Target, a YgiT-type zinc finger protein from Moorella (possibly one domain of it): MGGSQVKRYCYWCDKDVDYRTVEKVATVEIRGVRVAYPAKIALCCECGKEIYVPGFDDANIENAQRAYREKVEKGYA
Starting binder, an 86-residue minibinder: MSEEKKKRLKKLFRQLAKIFSKLPLTVKELRENKNIIEEIKELIEDEDIKEMLSELLENLDDYDDFEVRLVAKDIMREMIEYIKNL

The two are predicted to dock like this:
Amino acid sequence: MGGSQVKRYCYWCDKDVDYRTVEKVATVEIRGVRVAYPAKIALCCECGKEIYVPGFDDANIENAQRAYREKVEKGYA
Amino acid sequence: MSEEKKKRLKKLFRQLAKIFSKLPLTVKELRENKNIIEEIKELIEDEDIKEMLSELLENLDDYDDFEVRLVAKDIMREMIEYIKNL
């Protein structure tokens, strides 16, 4: 899997940068149901500010949807 | 687009990105910051992005927080490419 990662554009630094990942628990309400899910946050290694990484956003949304489906199926089937 | 407009647009985009990245992102907070979205829409020259921003503004009272997260994701993806290539 190689040790290097693809650089991403940091709109704070106005250049492509290395970034590091932080994970935290987030919440969202989907169709009236509040769910908790793991969220990945990308931080610019140059300035430390949060930046956008497309794969992270997609994964976070998928995790939220999965948490919703599991809560709905488990609790109210 | 003039250099002055590019600088203003990048500054506004940073403000929008802070809002869109919040956990949780809420319709209420977006409503409180509509002026940022409206000014970006006025400055941006990409018609597809203008339409996405217009749709967000027009439907803000109809979205729940998760729906607005989905719309925000699409807008961020498009705007990052636009801003990077200014």
């Amino acid at each position: 899997m190689g040790g290097s990662q693809v650089k991403r554009y940091c709109y704070w630094c106005d250049k492509d940068v290395d970034y590091r990942t932080v994970e935290k628990v987030a919440t969202v309400e989907i169709r009236g149901v509040r769910v908790a899910y793991p969220a990945k946050i990308a931080l610019c290694c140059e300035c430390g500010k949060e930046i956008y990484v497309p794969g992270f956003d997609d994964a976070n949304i998928e995790n939220a949807q999965r948490a919703y489906r599991e809560k709905v199926e488990k609790g109210y089937a | 687009m003039s250099e002055e407009k590019k600088k203003r647009l990048k500054k506004l985009f940073r403000q929008l990105a802070k809002i869109f990245s919040k956990l949780p992102l809420t319709v209420k907070e977006l409503r409180e910051n509509k002026n940022i979205i409206e000014e970006i829409k006025e400055l941006i020259e990409d018609e597809d992005i203008k339409e996405m921003l217009s749709e967000l503004l027009e439907n803000l009272d109809d979205y729940d927080d998760f729906e607005v997260r989905l719309v925000a994701k699409d807008i961020m993806r498009e705007m990052i490419e636009y801003i990077k290539n200014l």

The site on the target combines an aromatic patch with scattered acidic residues. Tyr9, Tyr11, Trp12 and Tyr52 form the patch, and Asp14, Asp16, Asp57 and Asp58 supply negative charge. Beside them lie the strand residues Ala26, Ile30 and Ile41, and the helix residue Ile61. The starting binder covers this surface mainly with its first and fourth helices. From helix 1, Phe13 and Ala17 pack on the target's Tyr11, Arg14 hydrogen-bonds to the backbone of Tyr11, and Lys10 forms a salt bridge with Asp14. From helix 4, Phe66, Arg69 and Leu70 pack around Ile61, Lys73 and Arg77 pair with Asp58, Met76 and Ile80 lie on the tyrosines, and Lys84 pairs with Asp16. Leu23, in a loop, rests on Ala26.

No laboratory measurement stands behind what follows: structures and outcomes alike are computed, each effect being read from how a structure prediction model rates the interface. Each candidate is compared with the running best, and its changes are carried forward only if predicted binding improves.

The first candidate, L23F + F66V, is predicted to weaken binding. In the loop, Phe23 reaches more of the target than Leu23 did, touching Lys24, Val25, Ala26, Ala39 and Ile41. On helix 4, the smaller Val66 keeps Ile30 and Gln65 but loses Ile61, and Arg14 no longer packs on Tyr11. The lost nonpolar contact at Ile61 may outweigh the gains in the loop, though the pair cannot be separated.

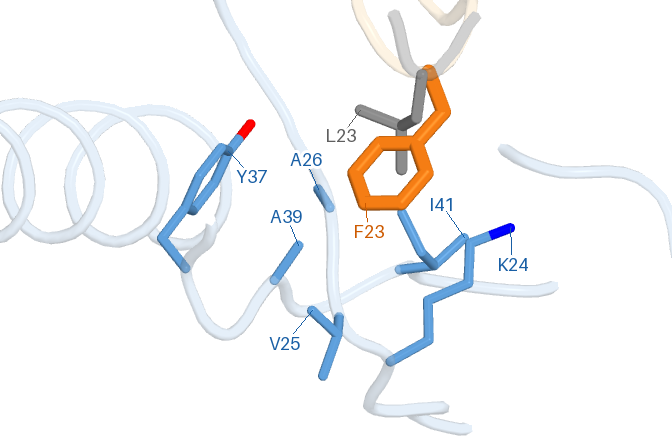
Close-up of L23F, with the old side chain in gray, the new one in orange, and target residues Lys24, Val25, Ala26, Tyr37, Ala39 and Ile41 in blue. In every panel, a dashed line is a polar contact in that particular model; the text goes by what most predictions agree on, which may be fewer bonds.

K84R, near the end of helix 4, lowers predicted affinity. Lysine and arginine are both positively charged, and Arg84 keeps the salt bridge with the target's Asp16 as well as the packing on Tyr9. The only recorded loss is distant, where Arg14 gives up its packing on Tyr11. The contacts at position 84 itself do not explain the decline.

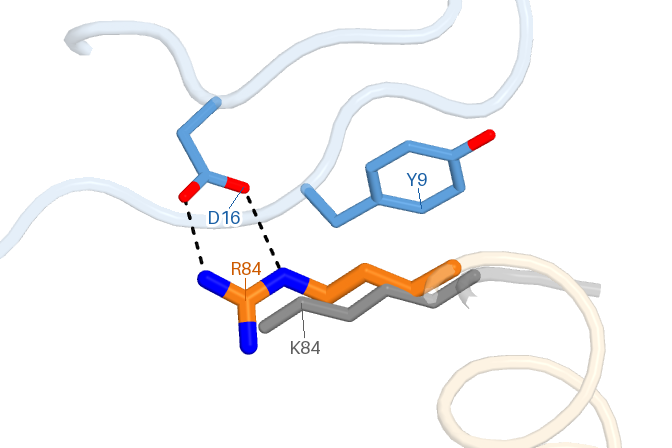
Close-up of K84R, with target residues Tyr9 and Asp16.

With F13Y + R69L, predicted affinity falls. Tyr13 still packs on the target's Tyr11, as Phe13 did. Leu69, however, only grazes Ile61, where Arg69 had packed, and Met76 loses Tyr52. Leucine is nonpolar but shorter than arginine, which may leave it short of Ile61; the share of each change remains unknown.

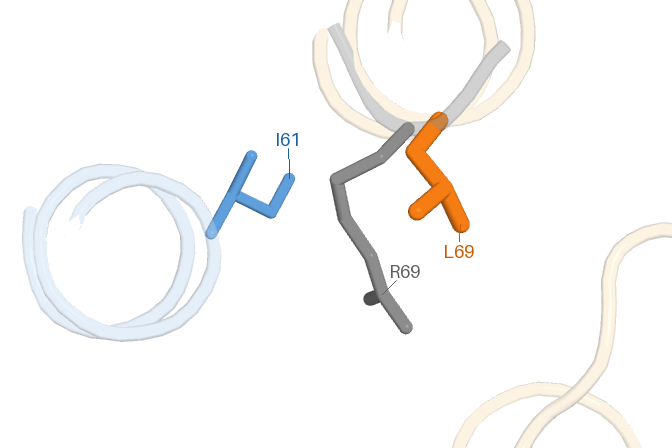
Close-up of R69L, with the old binder laid onto the new pose, and target residue Ile61.

E67Q replaces a negatively charged side chain on helix 4 with a neutral one of similar size, and it is predicted to strengthen binding. Neither Glu67 nor Gln67 holds a lasting contact with the target, and Arg14 even loses its packing on Tyr11. The change stands alone, so the gain belongs to it, but the contacts give no reason. Gln67 is carried forward into the running best.

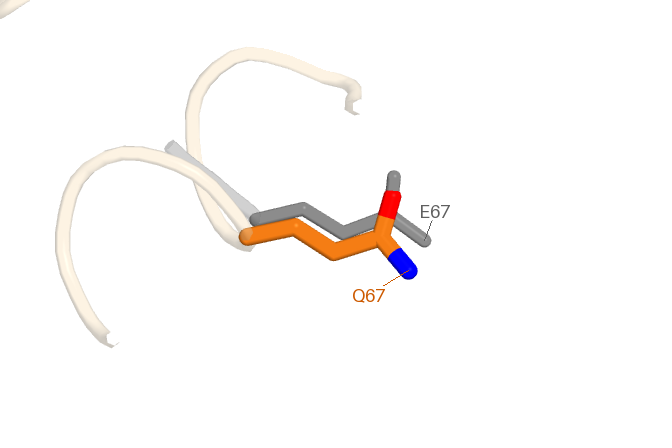
Close-up of E67Q, with no target residue near enough to be drawn.

L23F + E78D returns phenylalanine to the loop, now beside a shortened acid on helix 4, and the modelled interface is weaker for it. Phe23 keeps Ala26 and Ile41 and adds Ala39, while position 78 has no settled contact with the target in either form. Elsewhere, Arg69 loses its packing on Ile61. Extra contact in the loop again fails to bring a predicted gain, and the contacts do not show which change is responsible.

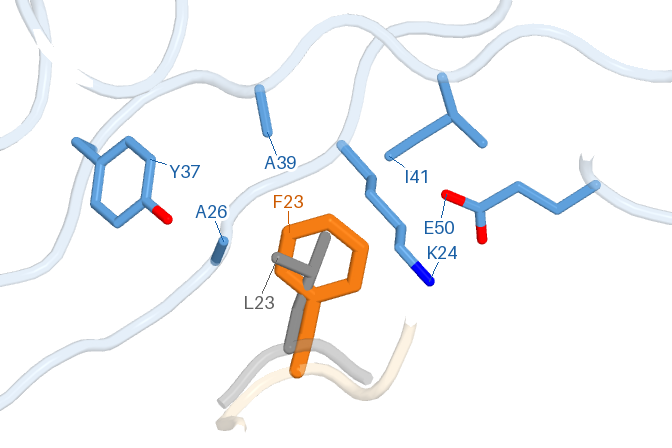
Close-up of L23F, with target residues Lys24, Ala26, Tyr37, Ala39, Ile41 and Glu50.

D65Q, like E67Q, removes a negative charge from helix 4, yet here the predicted affinity drops. Position 65 does not engage the target before or after, and Arg14 actually regains its packing on Tyr11. The contacts leave the result unexplained. Side by side, the two positions show that removing an acid from this stretch is not a general remedy.

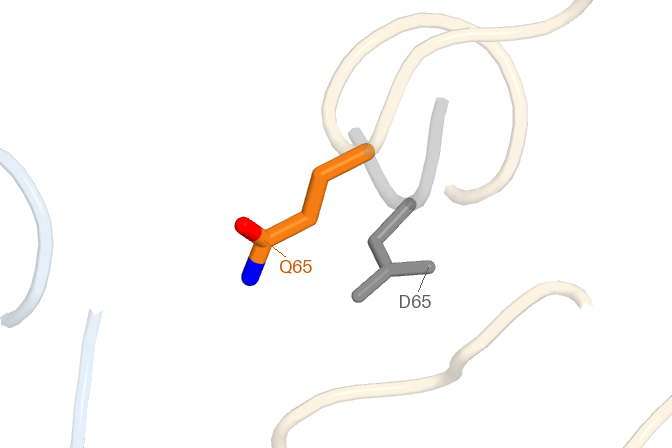
Close-up of D65Q, with the old binder laid onto the new pose and no target residue near enough to be drawn.

L23I + R77K is predicted to weaken binding severely. Ile23 holds the same two target residues as Leu23, Ala26 and Ile41. At position 77 the picture changes: Arg77 pairs with Asp57 and Asp58, whereas Lys77 loses both salt bridges and packs on Tyr52 instead. Ser21 gains a contact with Glu50. Losing the charge pairing is a plausible contributor, but the two changes were made together.

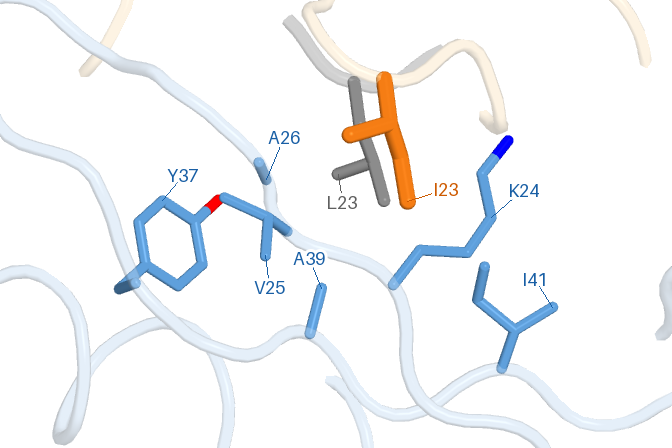
Close-up of L23I, with target residues Lys24, Val25, Ala26, Tyr37, Ala39 and Ile41.

K84Q makes predicted affinity fall steeply. Gln84 still packs on the target's Tyr9, but it is uncharged, and the salt bridge with Asp16 disappears. Arg77 also loses its pairing with Asp58. As this is a single change, the loss can be assigned to it, and the missing positive charge opposite Asp16 is the likely reason.

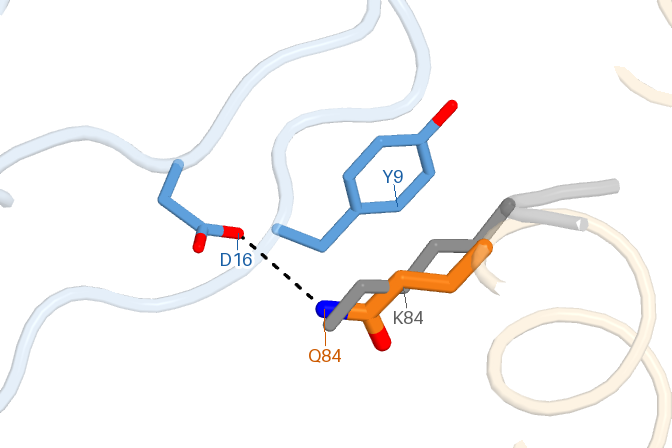
Close-up of K84Q, with target residues Tyr9 and Asp16.

M76Q, in the middle of the helix 4 surface, also causes a large predicted loss. Met76 packs on the target's Tyr52; Gln76 gives that up and makes only marginal contact with Tyr11. A polar side chain probably suits this aromatic surface less well than the nonpolar methionine. No other change is present to share the blame.

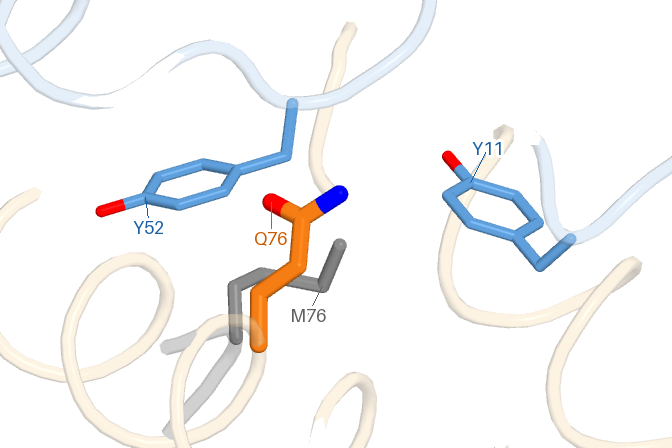
Close-up of M76Q, with target residues Tyr11 and Tyr52.

R14Y + K84R leaves the candidate with far poorer predicted binding. Arg14 makes a hydrogen bond to the backbone of Tyr11 and packs on Trp12; Tyr14 keeps only the packing. Arg84 retains both the salt bridge with Asp16 and the contact with Tyr9, while Arg69 loses Ile61. The missing hydrogen bond may matter, but the pairing prevents a firm assignment.

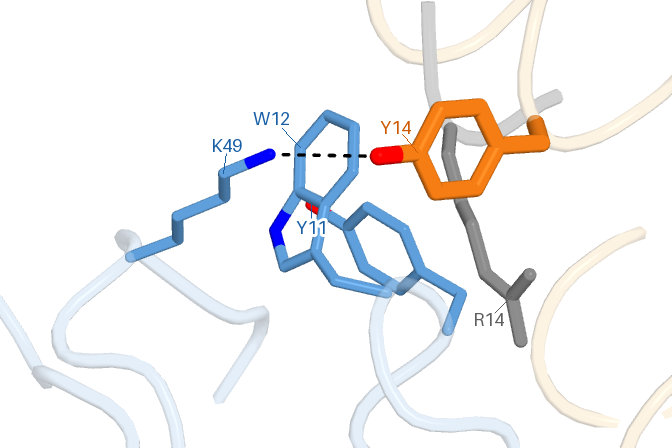
Close-up of R14Y, with target residues Tyr11, Trp12 and Lys49.

K10E + M76F is predicted to bind much more weakly. Lys10 had paired with the target's Asp14, and Met76 had packed on Tyr52. In the candidate, neither Glu10 nor Phe76 is placed with confidence, so their new contacts cannot be read. Glutamate would bring negative charge towards an aspartate, a likely handicap, but the effect of phenylalanine at position 76 stays unresolved.

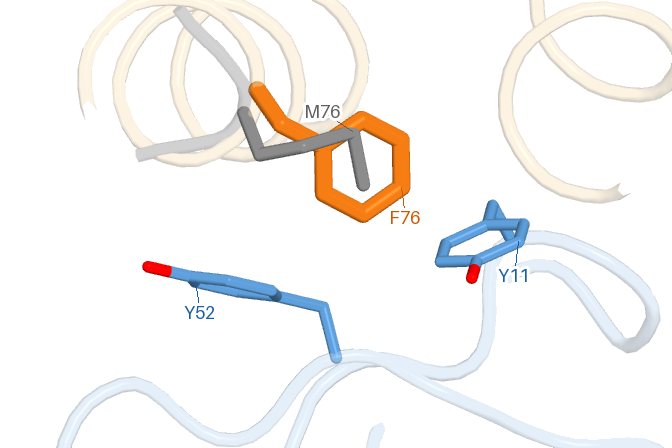
Close-up of M76F, with the variant laid onto the earlier design's pose, and target residues Tyr11 and Tyr52.

P24L + K84R produces another large fall in predicted affinity. In the loop, Pro24 hardly meets Thr27, whereas Leu24 packs on Val28. Arg84 once more keeps Asp16 and Tyr9. On helix 4, though, Arg69 loses Ile61 and Arg77 loses its salt bridge with Asp58. These distant losses may outweigh the new loop contact, and neither change can be singled out.

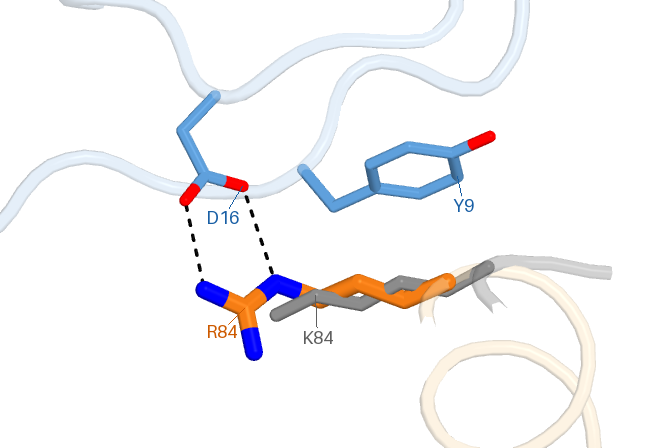
Close-up of K84R, with target residues Tyr9 and Asp16.

K73R + I80V raises predicted affinity. Arg73 keeps the salt bridge with the target's Asp58 and the packing on Asp57, and adds Ile61. The smaller Val80 gives up Tyr9 but stays on Tyr11 and Tyr52. Leu23 gains Lys24, while Arg77 loses its pairing with Asp58. The broader contact of Arg73 may help, though the gain belongs to the pair as tested. Both changes join Gln67 in the running best.

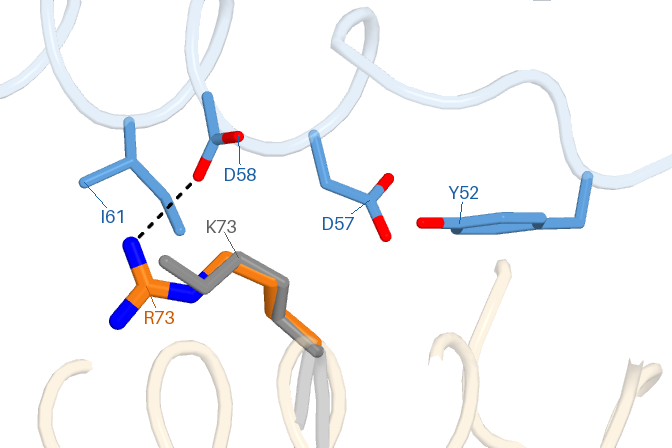
Close-up of K73R, with target residues Tyr52, Asp57, Asp58 and Ile61.

F13Y + R77L sharply weakens predicted binding. The direct contacts barely move: Tyr13 packs on Tyr11 as Phe13 did, and Leu77 skims Tyr52 just as Arg77 does in this running best. Around them, Met76 and Val80 both lose Tyr11, while Arg69 gains a salt bridge with Asp57. Reduced packing around Tyr11 is one possible reason, but it cannot be traced to either change.

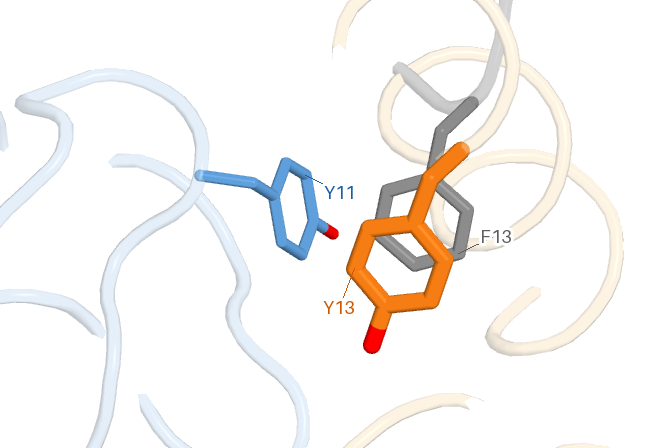
Close-up of F13Y, with target residue Tyr11.

K18E + K84R leaves predicted affinity essentially unchanged. Lys18 has no lasting contact in the running best, whereas Glu18 packs on the target's Trp12. Arg84 preserves the salt bridge with Asp16 and the packing on Tyr9. The added contact at Trp12 brings no visible benefit, and the running best stands.

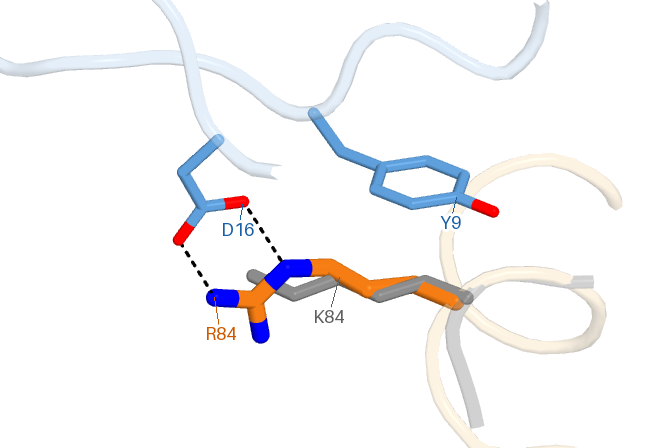
Close-up of K84R, with target residues Tyr9 and Asp16.

K18E + E51R is likewise predicted to make next to no difference. Glu18 again packs on Trp12, and position 51, on helix 3, stays clear of the target as either glutamate or arginine. A charge reversal that meets nothing on the target may simply have little to act on. The candidate does not replace the running best.

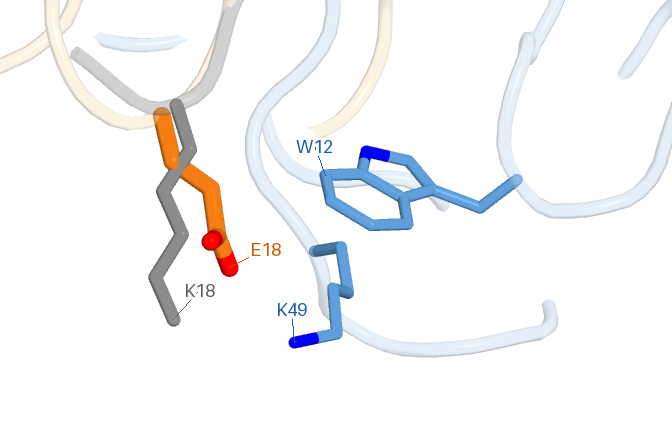
Close-up of K18E, with target residues Trp12 and Lys49.

The overall best is therefore the design carrying E67Q, K73R and I80V, whose predicted binding is far stronger than that of the starting binder.

Final binder: MSEEKKKRLKKLFRQLAKIFSKLPLTVKELRENKNIIEEIKELIEDEDIKEMLSELLENLDDYDDFQVRLVARDIMREMVEYIKNL

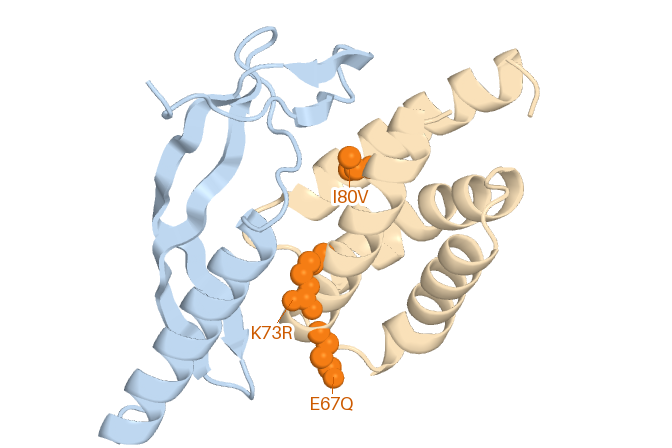
The whole final complex, with the target in pale blue, the binder in pale orange, and the side chains that differ from the start as orange spheres.

Taken together, the predictions favor a binder that sets nonpolar side chains on the target's aromatic patch and positive ones opposite its aspartates. On the patch, Phe13, Ala17, Met76 and Val80 carry the contact. Position 76 favors methionine: glutamine alone is strongly disfavored, and phenylalanine fares badly only in company with K10E. Tyrosine at 13 appears only in losing pairs, so its own effect is uncertain.

For charge, Lys84 opposite Asp16 has the clearest support. Glutamine there is costly, and arginine, despite keeping the salt bridge, never brings a gain. Lys10 suits Asp14, and Arg73 suits Asp58, but both were tested only in pairs. A positive residue at 77 looks prudent, with arginine preferred over lysine or leucine, though again without isolated evidence. Arg14 is best kept for its hydrogen bond to the backbone of Tyr11, with the same reservation.

Around Ile61, Phe66, Arg69 and Leu70 supply the packing, and the replacements tried at 66 and 69 sit in weaker pairs. In the loop, Leu23 is the safer choice, since phenylalanine gains contacts there without any predicted improvement in either pairing. Position 18 seems tolerant of lysine or glutamate.

Away from direct contact, glutamine is favored at 67 and aspartate at 65, for reasons the contacts do not reveal. What to avoid is a polar, uncharged side chain at 76 or 84, and the assumption that more contact, or a preserved salt bridge, guarantees stronger predicted binding.